# Designing a minibinder for a tautomerase cis-CaaD-like protein

The target was a tautomerase cis-CaaD-like domain-containing protein from Pleosporomycetidae.

Target sequence: MPLWLIYHPPTTFETASAKSALAETVTKLYAEFIPAFYVNVLFIPVSPDSFYVSGVARPSLAISSAEPGPDPIVPFIRVHISNIARTLPSPEAKARFLEAVDNVLKPHIEDVGYDWEYHIEETDRDLWKIQGFVPPPSGSDEEKVWAKQNKATKWEKL

Starting binder: GISRRTRELFYDRLFEELAERFSPTTAAFFLYYFSDAIDPALDDADDDEESIEEAADRVVERLADR

Backbone model:
């Protein structure tokens, strides 16, 4: 954790370099504060006949330009972000985080010409395991060992 | 502990300092991730401006050492 699930039509994010550019950017930002191996970015291709927005397949030719709304030929990207639960103190602090997520995602999605939506949900740290271990407390000496070795190993509370 | 309003003011101040030193994106990710580590330190601080400023300075110094 964090986990970024990127649901996308197969005609988007077609190359390994396109995927790795986004995944590396996300990982570098988190790795300032957590072990890099905590970060998972998954690209999940979804065929257009299984991907509906406003009841319309995306991308598709099913709807004429005479209908209101975005052109359905434009691919739609759906991002689901799961972070460890945090207590941000204000609506302003939440807005700043959304703006930062925008700065990460926009160059790879909006600037390429795609429509998109994301949301962020939070997970209790105590309901999380890596390699069979609940991770050590955030910022602990044990977590620093995990960060340096970039893998989970057995640890004990002192 | 400190009041909710004082905690909000602390996070606003810390964001401004981190964004100036690094970037708004890095500052926002830092504050989101470190809120669990920062909140216990704030609970130990007195509800006065000097104690809160010292806590903010310690956080900035940790980032500078990375």
């Amino acid at each position: 954790m964090p986990l970024w699930l990127i649901y996308h039509p197969p005609t988007t994010f077609e190359t390994a370099s396109a995927k790795s550019a986004l995944a590396e950017t996300v990982t570098k930002l988190y790795a300032e504060f957590i072990p890099a191996f905590y970060v998972n970015v998954l690209f999940i291709p979804v065929s257009p006949d299984s991907f509906y927005v406003s009841g319309v397949a995306r991308p598709s030719l099913a709807i004429s330009s005479a209908e209101p709304g975005p052109d359905p030929i434009v691919p739609f990207i759906r991002v689901h972000i799961s972070n460890i639960a945090r207590t941000l103190p204000s609506p302003e602090a939440k807005a700043r985080f959304l703006e930062a997520v925008d700065n990460v995602l926009k160059p790879h999605i909006e600037d390429v010409g795609y429509d998109w939506e994301y949301h962020i949900e939070e997970t209790d740290r105590d309901l999380w395991k890596i390699q069979g271990f609940v991770p050590p407390p955030s910022g602990s000496d044990e977590e620093k060992v995990w960060a340096k070795q970039n893998k989970a190993t057995k640890w004990e509370k002192l | 502990g400190i009041s909710r309003r004082t905690r909000e003011l602390f996070y606003d101040r810390l964001f401004e300092e981190l964004a100036e030193r690094f970037s708004p994106t890095t500052a926002a990710f830092f504050l989101y991730y470190f809120s669990d580590a920062i909140d216990p330190a704030l609970d130990d601080a007195d509800d006065d401006e000097e104690s809160i400023e010292e806590a903010a300075d310690r956080v900035v110094e940790r980032l500078a050492d990375r």

Every structure and outcome here reflects a prediction model's view of the interface, and none was measured in a lab.

## Helices 1 and 2 along the target surface

The first mutant carried T25K, with the starting binder as the reference. Binder Thr25 had packed against target Leu29 and Ala100 and hydrogen-bonded to Asn103. Once T25K was adopted, the binder was predicted to bind more loosely. No reliable pose emerged; a long, positive side chain may suit this partly nonpolar spot poorly.

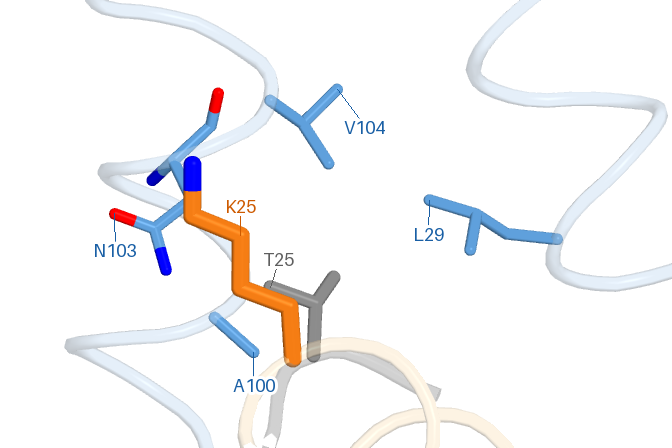
T25K overlaid on the reference pose near target Leu29, Ala100 and Asn103, with the old side chain gray, the new one orange and target residues blue. Dashes in these pictures mark polar contacts in a single prediction; the description keeps to bonds found in a majority of the models.

F15Q and F34W came next. Binder Phe15 had rested on target Arg96, and Phe34 on target Phe33. With both changes, the modelled binder appeared to bind less tightly. Its placement was uncertain, and either the lost ring or the enlarged one could have been responsible.

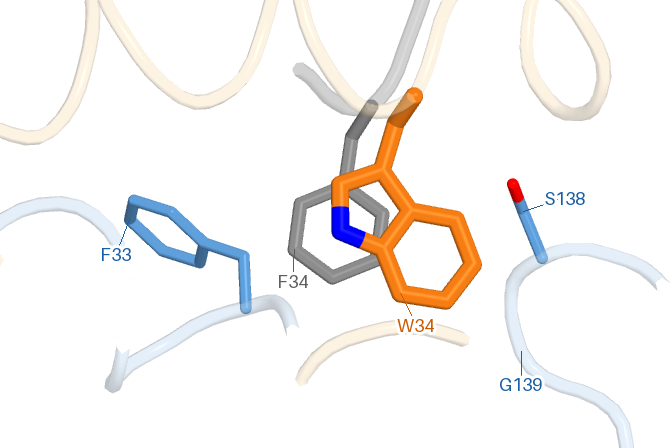
F34W beside target Phe33, Ser138 and Gly139.

Y11F, D12N, F15V and Y32T were combined. Binder Tyr11 had touched target Pro89, Asp12 had formed a salt bridge with Arg96, and Phe15 had lain against that arginine. Binder Tyr32 had reached target Asn83, Arg86, Leu88, Phe97 and Glu122. Our model estimated that the set diminished binding. The pose was unresolved, though threonine probably filled less of the space Tyr32 had occupied.

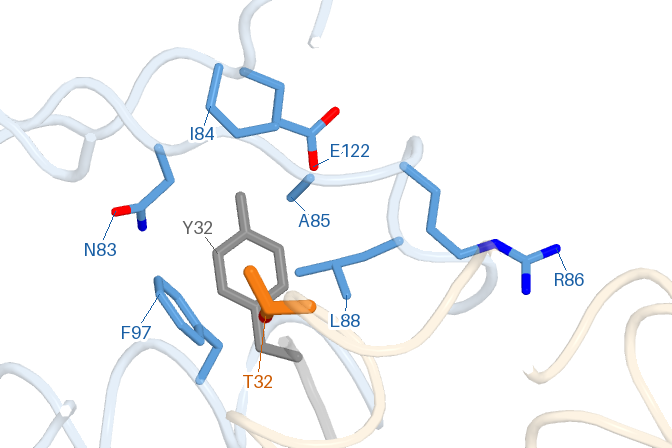
Y32T among target Asn83, Arg86, Leu88, Phe97 and Glu122.

R7K altered the binder arginine lying on target Pro89, while T25E revisited the threonine beside target Asn103. Assuming both changes, the complex was expected to be about as stable as before, and the reference stayed. Lys7 made no steady contact, but Glu25 preserved the threonine's packing and hydrogen bond, suggesting that length alone had not been lysine's problem at position 25.

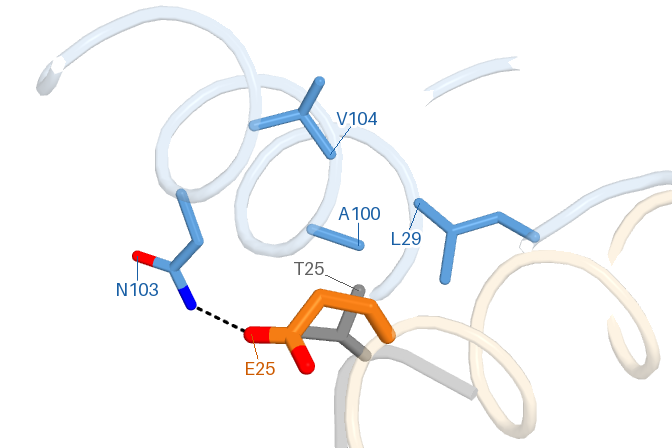
T25E near target Leu29, Ala100 and Asn103.

The next mutant combined R4F, E8M, F15W and A28Y. Binder Arg4 had grazed target Pro89, Glu8 had touched Pro89 and Ser90, and Phe15 and Ala28 had both met Arg96. If these changes were made, the prediction ran, the binder would bind worse. No dependable pose formed; two larger rings might have crowded Arg96.

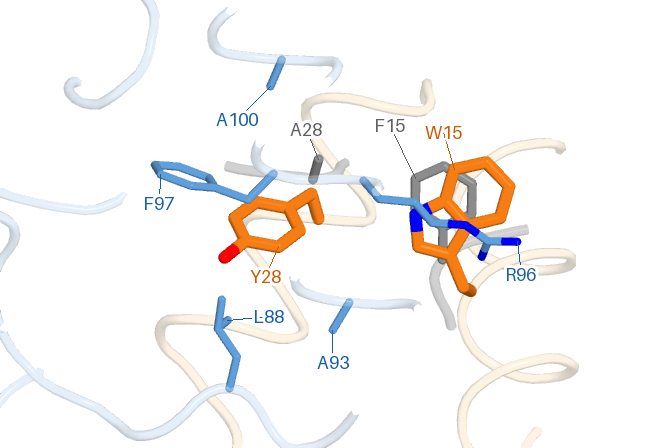
A28Y and F15W near target Ala93, Arg96 and Phe97.

## The aromatic patch and its surroundings

F29M and F34Y were paired. Binder Phe29 had sat among target Trp4, Leu29, Tyr30, Phe97, Ala100, Val101 and Val104, and Phe34 against target Phe33. Once they were adopted, the binder was predicted to bind more tightly, and this mutant became the reference. Met29 packed on target Leu29, Tyr30, Phe33 and Phe97, and Tyr34 stayed on Phe33. Binder Tyr32 traded its hydrogen bond to target Glu122 for one to Asn83, and Ser35 gained one to the Thr87 backbone. Flexible methionine may have let the helix settle differently, though neither change was tested alone.

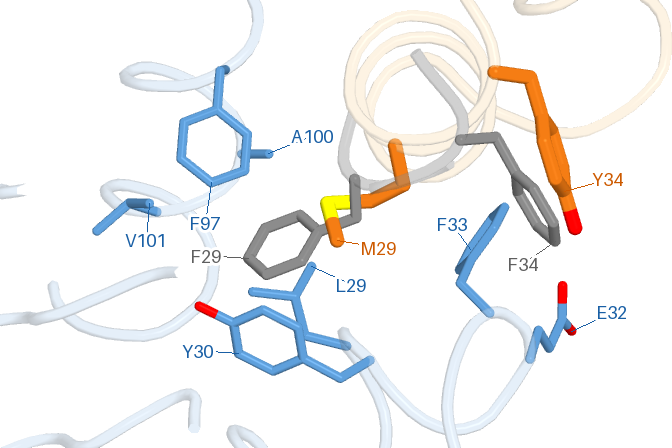
F29M and F34Y against target Leu29, Tyr30, Phe33 and Phe97.

D12Q, F15Y, T25R and Y32F followed. Binder Asp12 and Phe15 had engaged target Arg96, Thr25 had met Ala100 and Asn103, and Tyr32 had hydrogen-bonded to Asn83 and the Ile84 backbone. With this set, the modelled binder appeared to bind far less tightly. There was no trustworthy pose to apportion blame, although a positive charge at position 25 was again involved.

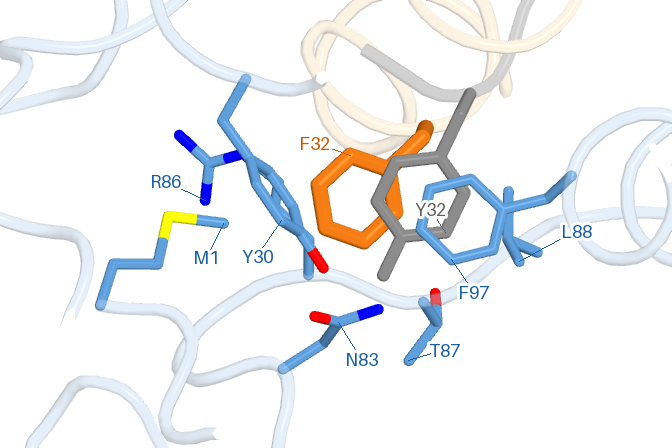
Y32F among target Asn83, Arg86, Leu88 and Phe97.

E8D shortened a binder glutamate lying near the like charge of target Glu92, and F15N replaced the ring on target Arg96. Our model estimated that the pair greatly diminished binding. The binder found no clear position. Both new residues favor helices less, which might have unsettled helix 1.

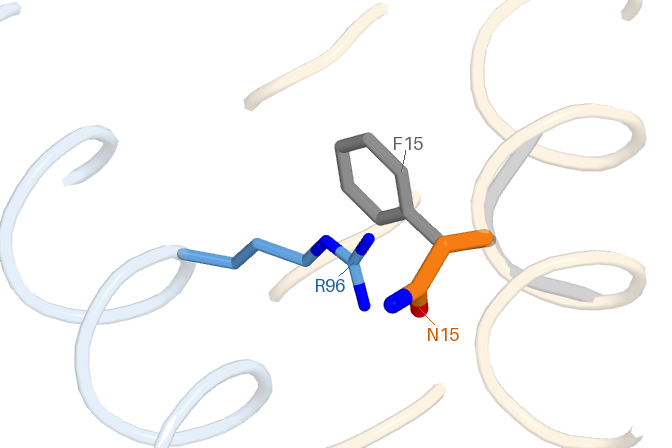
F15N overlaid on the reference pose beside target Arg96.

F30W enlarged a binder ring that had packed on target Phe33. Assuming this change, the computed complex was less stable. Trp30 kept that packing and hydrogen-bonded to target Glu32, but binder Tyr32 lost contact with target Asn83. The larger ring may have nudged the helix.

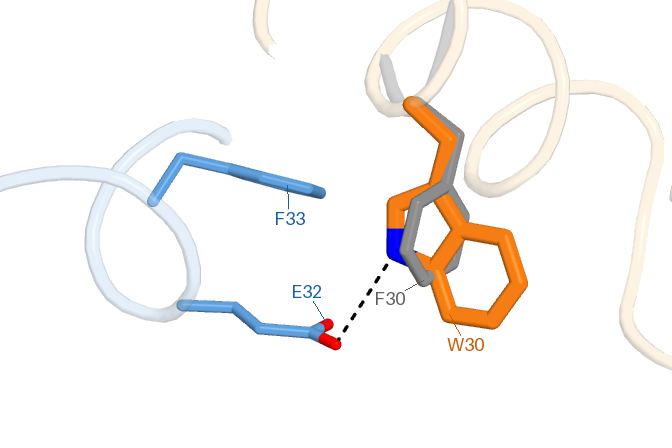
F30W beside target Glu32 and Phe33.

## Around target Pro89 and Arg96

F15N returned with L31E. Binder Phe15 had covered target Arg96, while Leu31 had only brushed Leu88. If both were made, the binder was expected to bind worse. Asn15 hydrogen-bonded to target Arg96 and Glu31 formed a salt bridge with it, but binder Tyr32 and Ser35 lost their hydrogen bonds to target Asn83 and Thr87. The new polar contacts, probably competing with water, seemed not to repay those losses.

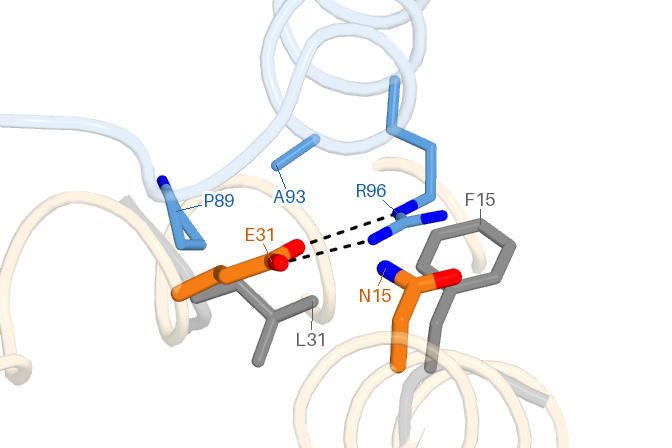
L31E and F15N near target Pro89, Ala93 and Arg96.

Y11E and D36E changed binder Tyr11, which had lain on target Pro89, and Asp36, which had skimmed Arg86 and Thr87. Once they were adopted, predicted binding was looser. Glu36 formed a salt bridge with target Arg86. Glu11 hydrogen-bonded to target Ser90 but gave up the proline packing and approached negative Glu92, a plausible cost.

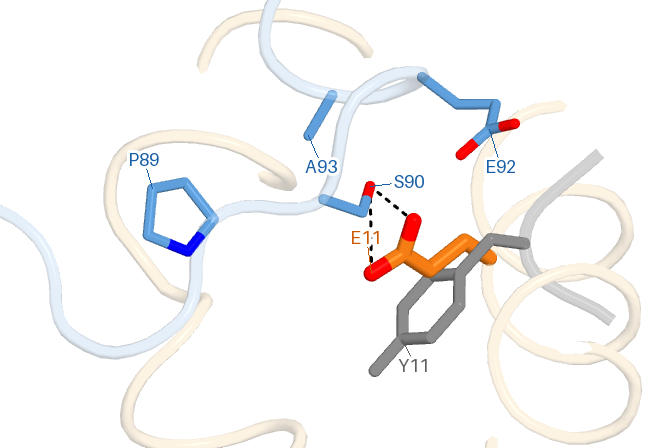
Y11E near target Pro89, Ser90 and Glu92.

E8L removed the binder charge next to target Glu92. With E8L, the binder appeared in the model to bind less tightly. No firm pose resulted, and the earlier contacts did not explain why shedding a like charge should hurt.

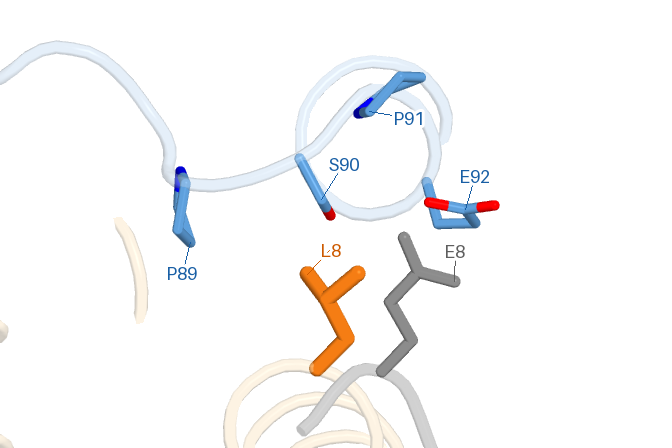
E8L near target Pro89, Ser90 and Glu92.

A28I enlarged the binder alanine that had touched target Arg96. Our model estimated that it boosted binding, making this mutant the reference. Ile28 packed on target Ala93, Arg96 and Phe97. It probably filled spare nonpolar space without the bulk of the tyrosine tried earlier.

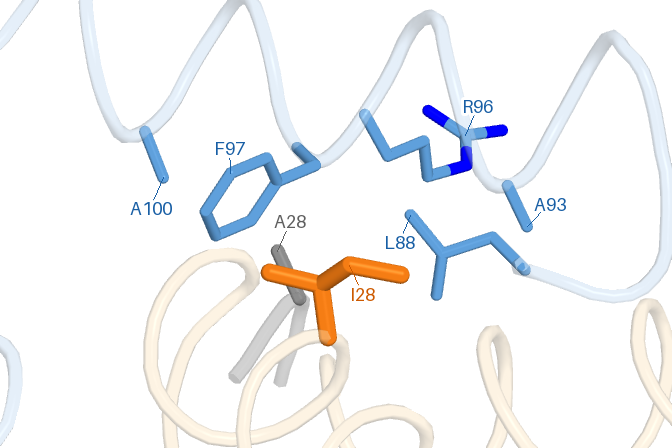
A28I among target Ala93, Arg96 and Phe97.

## Between target Phe33 and Arg86

Y11R, I28H, Y32E and Y34H were made together. Binder Tyr11 had packed on target Pro89, Ile28 and Tyr32 on Phe97 and its neighbors, and Tyr34 on Phe33. Assuming all four, the complex was predicted to be much less stable. No credible pose remained, perhaps because polar or charged groups now faced largely nonpolar surfaces.

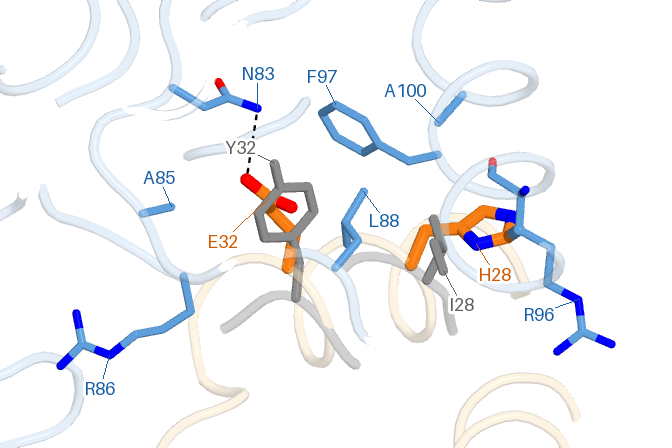
Y32E and I28H near target Arg86, Leu88, Arg96 and Phe97.

F30L, Y33A, A56L and A64V came next. Binder Phe30 had touched target Phe33, and binder Tyr33 had touched target Tyr30, Phe33 and Ile34; the helix 3 alanines had no steady target contact. If these were made, the binder was expected to bind about equally well, so the reference stood. Leu30 and Ala33 both still met target Phe33, suggesting that neither position required a ring.

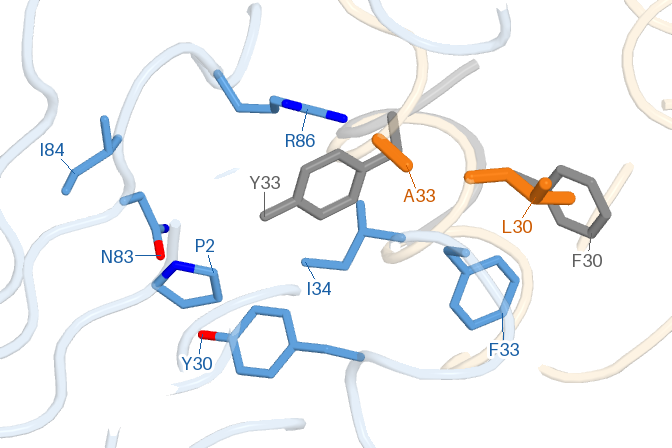
Y33A and F30L near target Tyr30, Phe33, Ile34 and Arg86.

Another mutant combined Y32L, Y33N, D36E and D44G. Binder Tyr32 had packed on target Asn83, Leu88 and Phe97, with hydrogen bonds including one to Glu122. Binder Tyr33 had lain by target Phe33 and Ile34, Asp36 had grazed Arg86, and Asp44 had made no steady contact. Once the set was adopted, predicted binding was tighter, and it became the reference. Leu32 packed on target Asn83, Arg86, Leu88 and Phe97, Asn33 hydrogen-bonded to Arg86, and Glu36 formed a salt bridge with Arg125. Nonpolar filling beside polar partners for the arginines plausibly helped, but no single change could be credited.

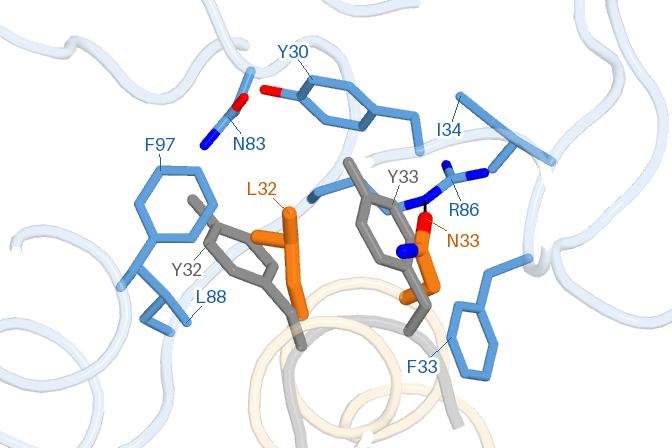
Y32L and Y33N among target Phe33, Arg86, Leu88 and Phe97.

## Contacts with target Arg96, Pro89 and Glu32

F15Y added a hydroxyl to the binder ring on target Arg96, and A55L changed a helix 3 residue without steady target contact. With both, the modelled binder appeared to bind more tightly, and this became the reference. Tyr15 stayed on Arg96, Leu55 remained off the interface, and binder Thr26 gained a hydrogen bond to target Glu32. These contacts did not clearly explain the gain, but F15Y's earlier poor showing probably reflected its context.

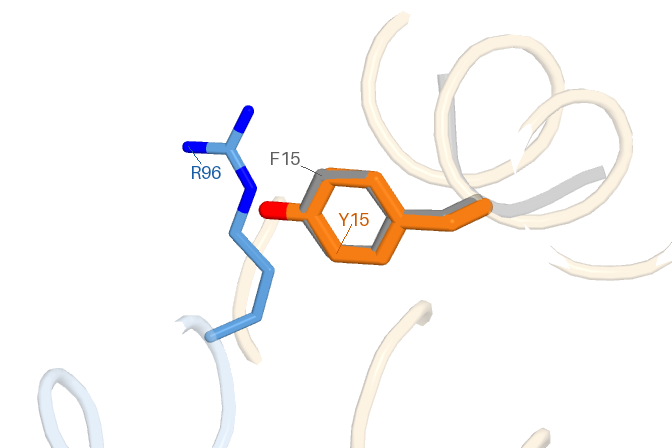
F15Y beside target Arg96.

Y11H and T26A altered binder Tyr11, on target Pro89, and Thr26, which had bonded to target Glu32 and packed on Phe33. Our model estimated that they sharply diminished binding. His11 still met Pro89, but Ala26 lost the hydrogen bond and scarcely reached Phe33. Binder Asp12 also lost its contacts with target Ser90 and Glu92, so either change could have mattered.

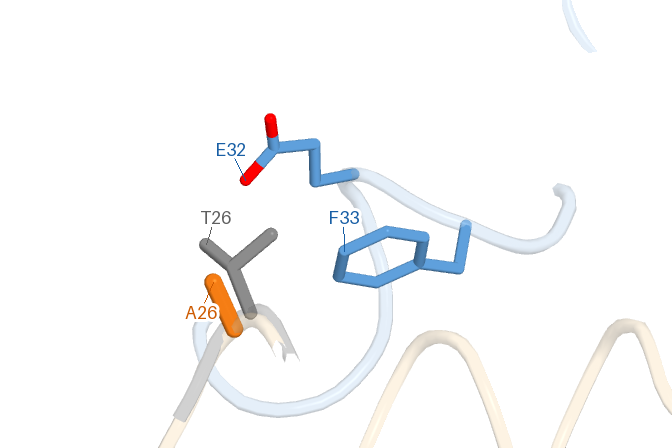
T26A beside target Glu32 and Phe33.

## What the predictions favor

The best design carried F15Y, A28I, F29M, Y32L, Y33N, F34Y, D36E, D44G and A55L. It had a confidently modelled interface and was predicted to bind far better than the start.

Final binder: GISRRTRELFYDRLYEELAERFSPTTAIMFLLNYSEAIDPALDGADDDEESIEELADRVVERLADR

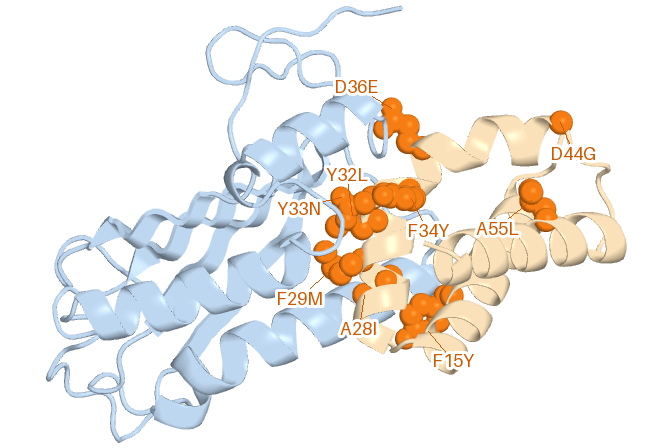
The final complex, with the target pale blue, the binder pale orange and side chains differing from the start as orange spheres.

The predictions favored medium-sized nonpolar side chains at binder positions 28, 29 and 32, all meeting target Phe97. Binder Phe30 and Tyr34 covered target Phe33, although leucine was tolerated at position 30. On helix 1, the preferred arrangement put Tyr11 on target Pro89 and Tyr15 on Arg96, with Glu8 and Asp12 beside Ser90.

Polar contacts completed the interface: binder Glu16 with target Arg96, Thr26 with Glu32, Asn33 with Arg86, Ser35 with the Thr87 backbone, and Glu36 with Arg125.

The predictions argued against lysine at binder position 25, leucine at 8 and tryptophan at 30, each tested alone. Less certainly, since these changes came in groups, they disfavored replacing Tyr11 or Thr26, removing the ring at 15, and putting polar residues at 28 or 32. A new hydrogen bond or salt bridge did not by itself ensure better predicted binding.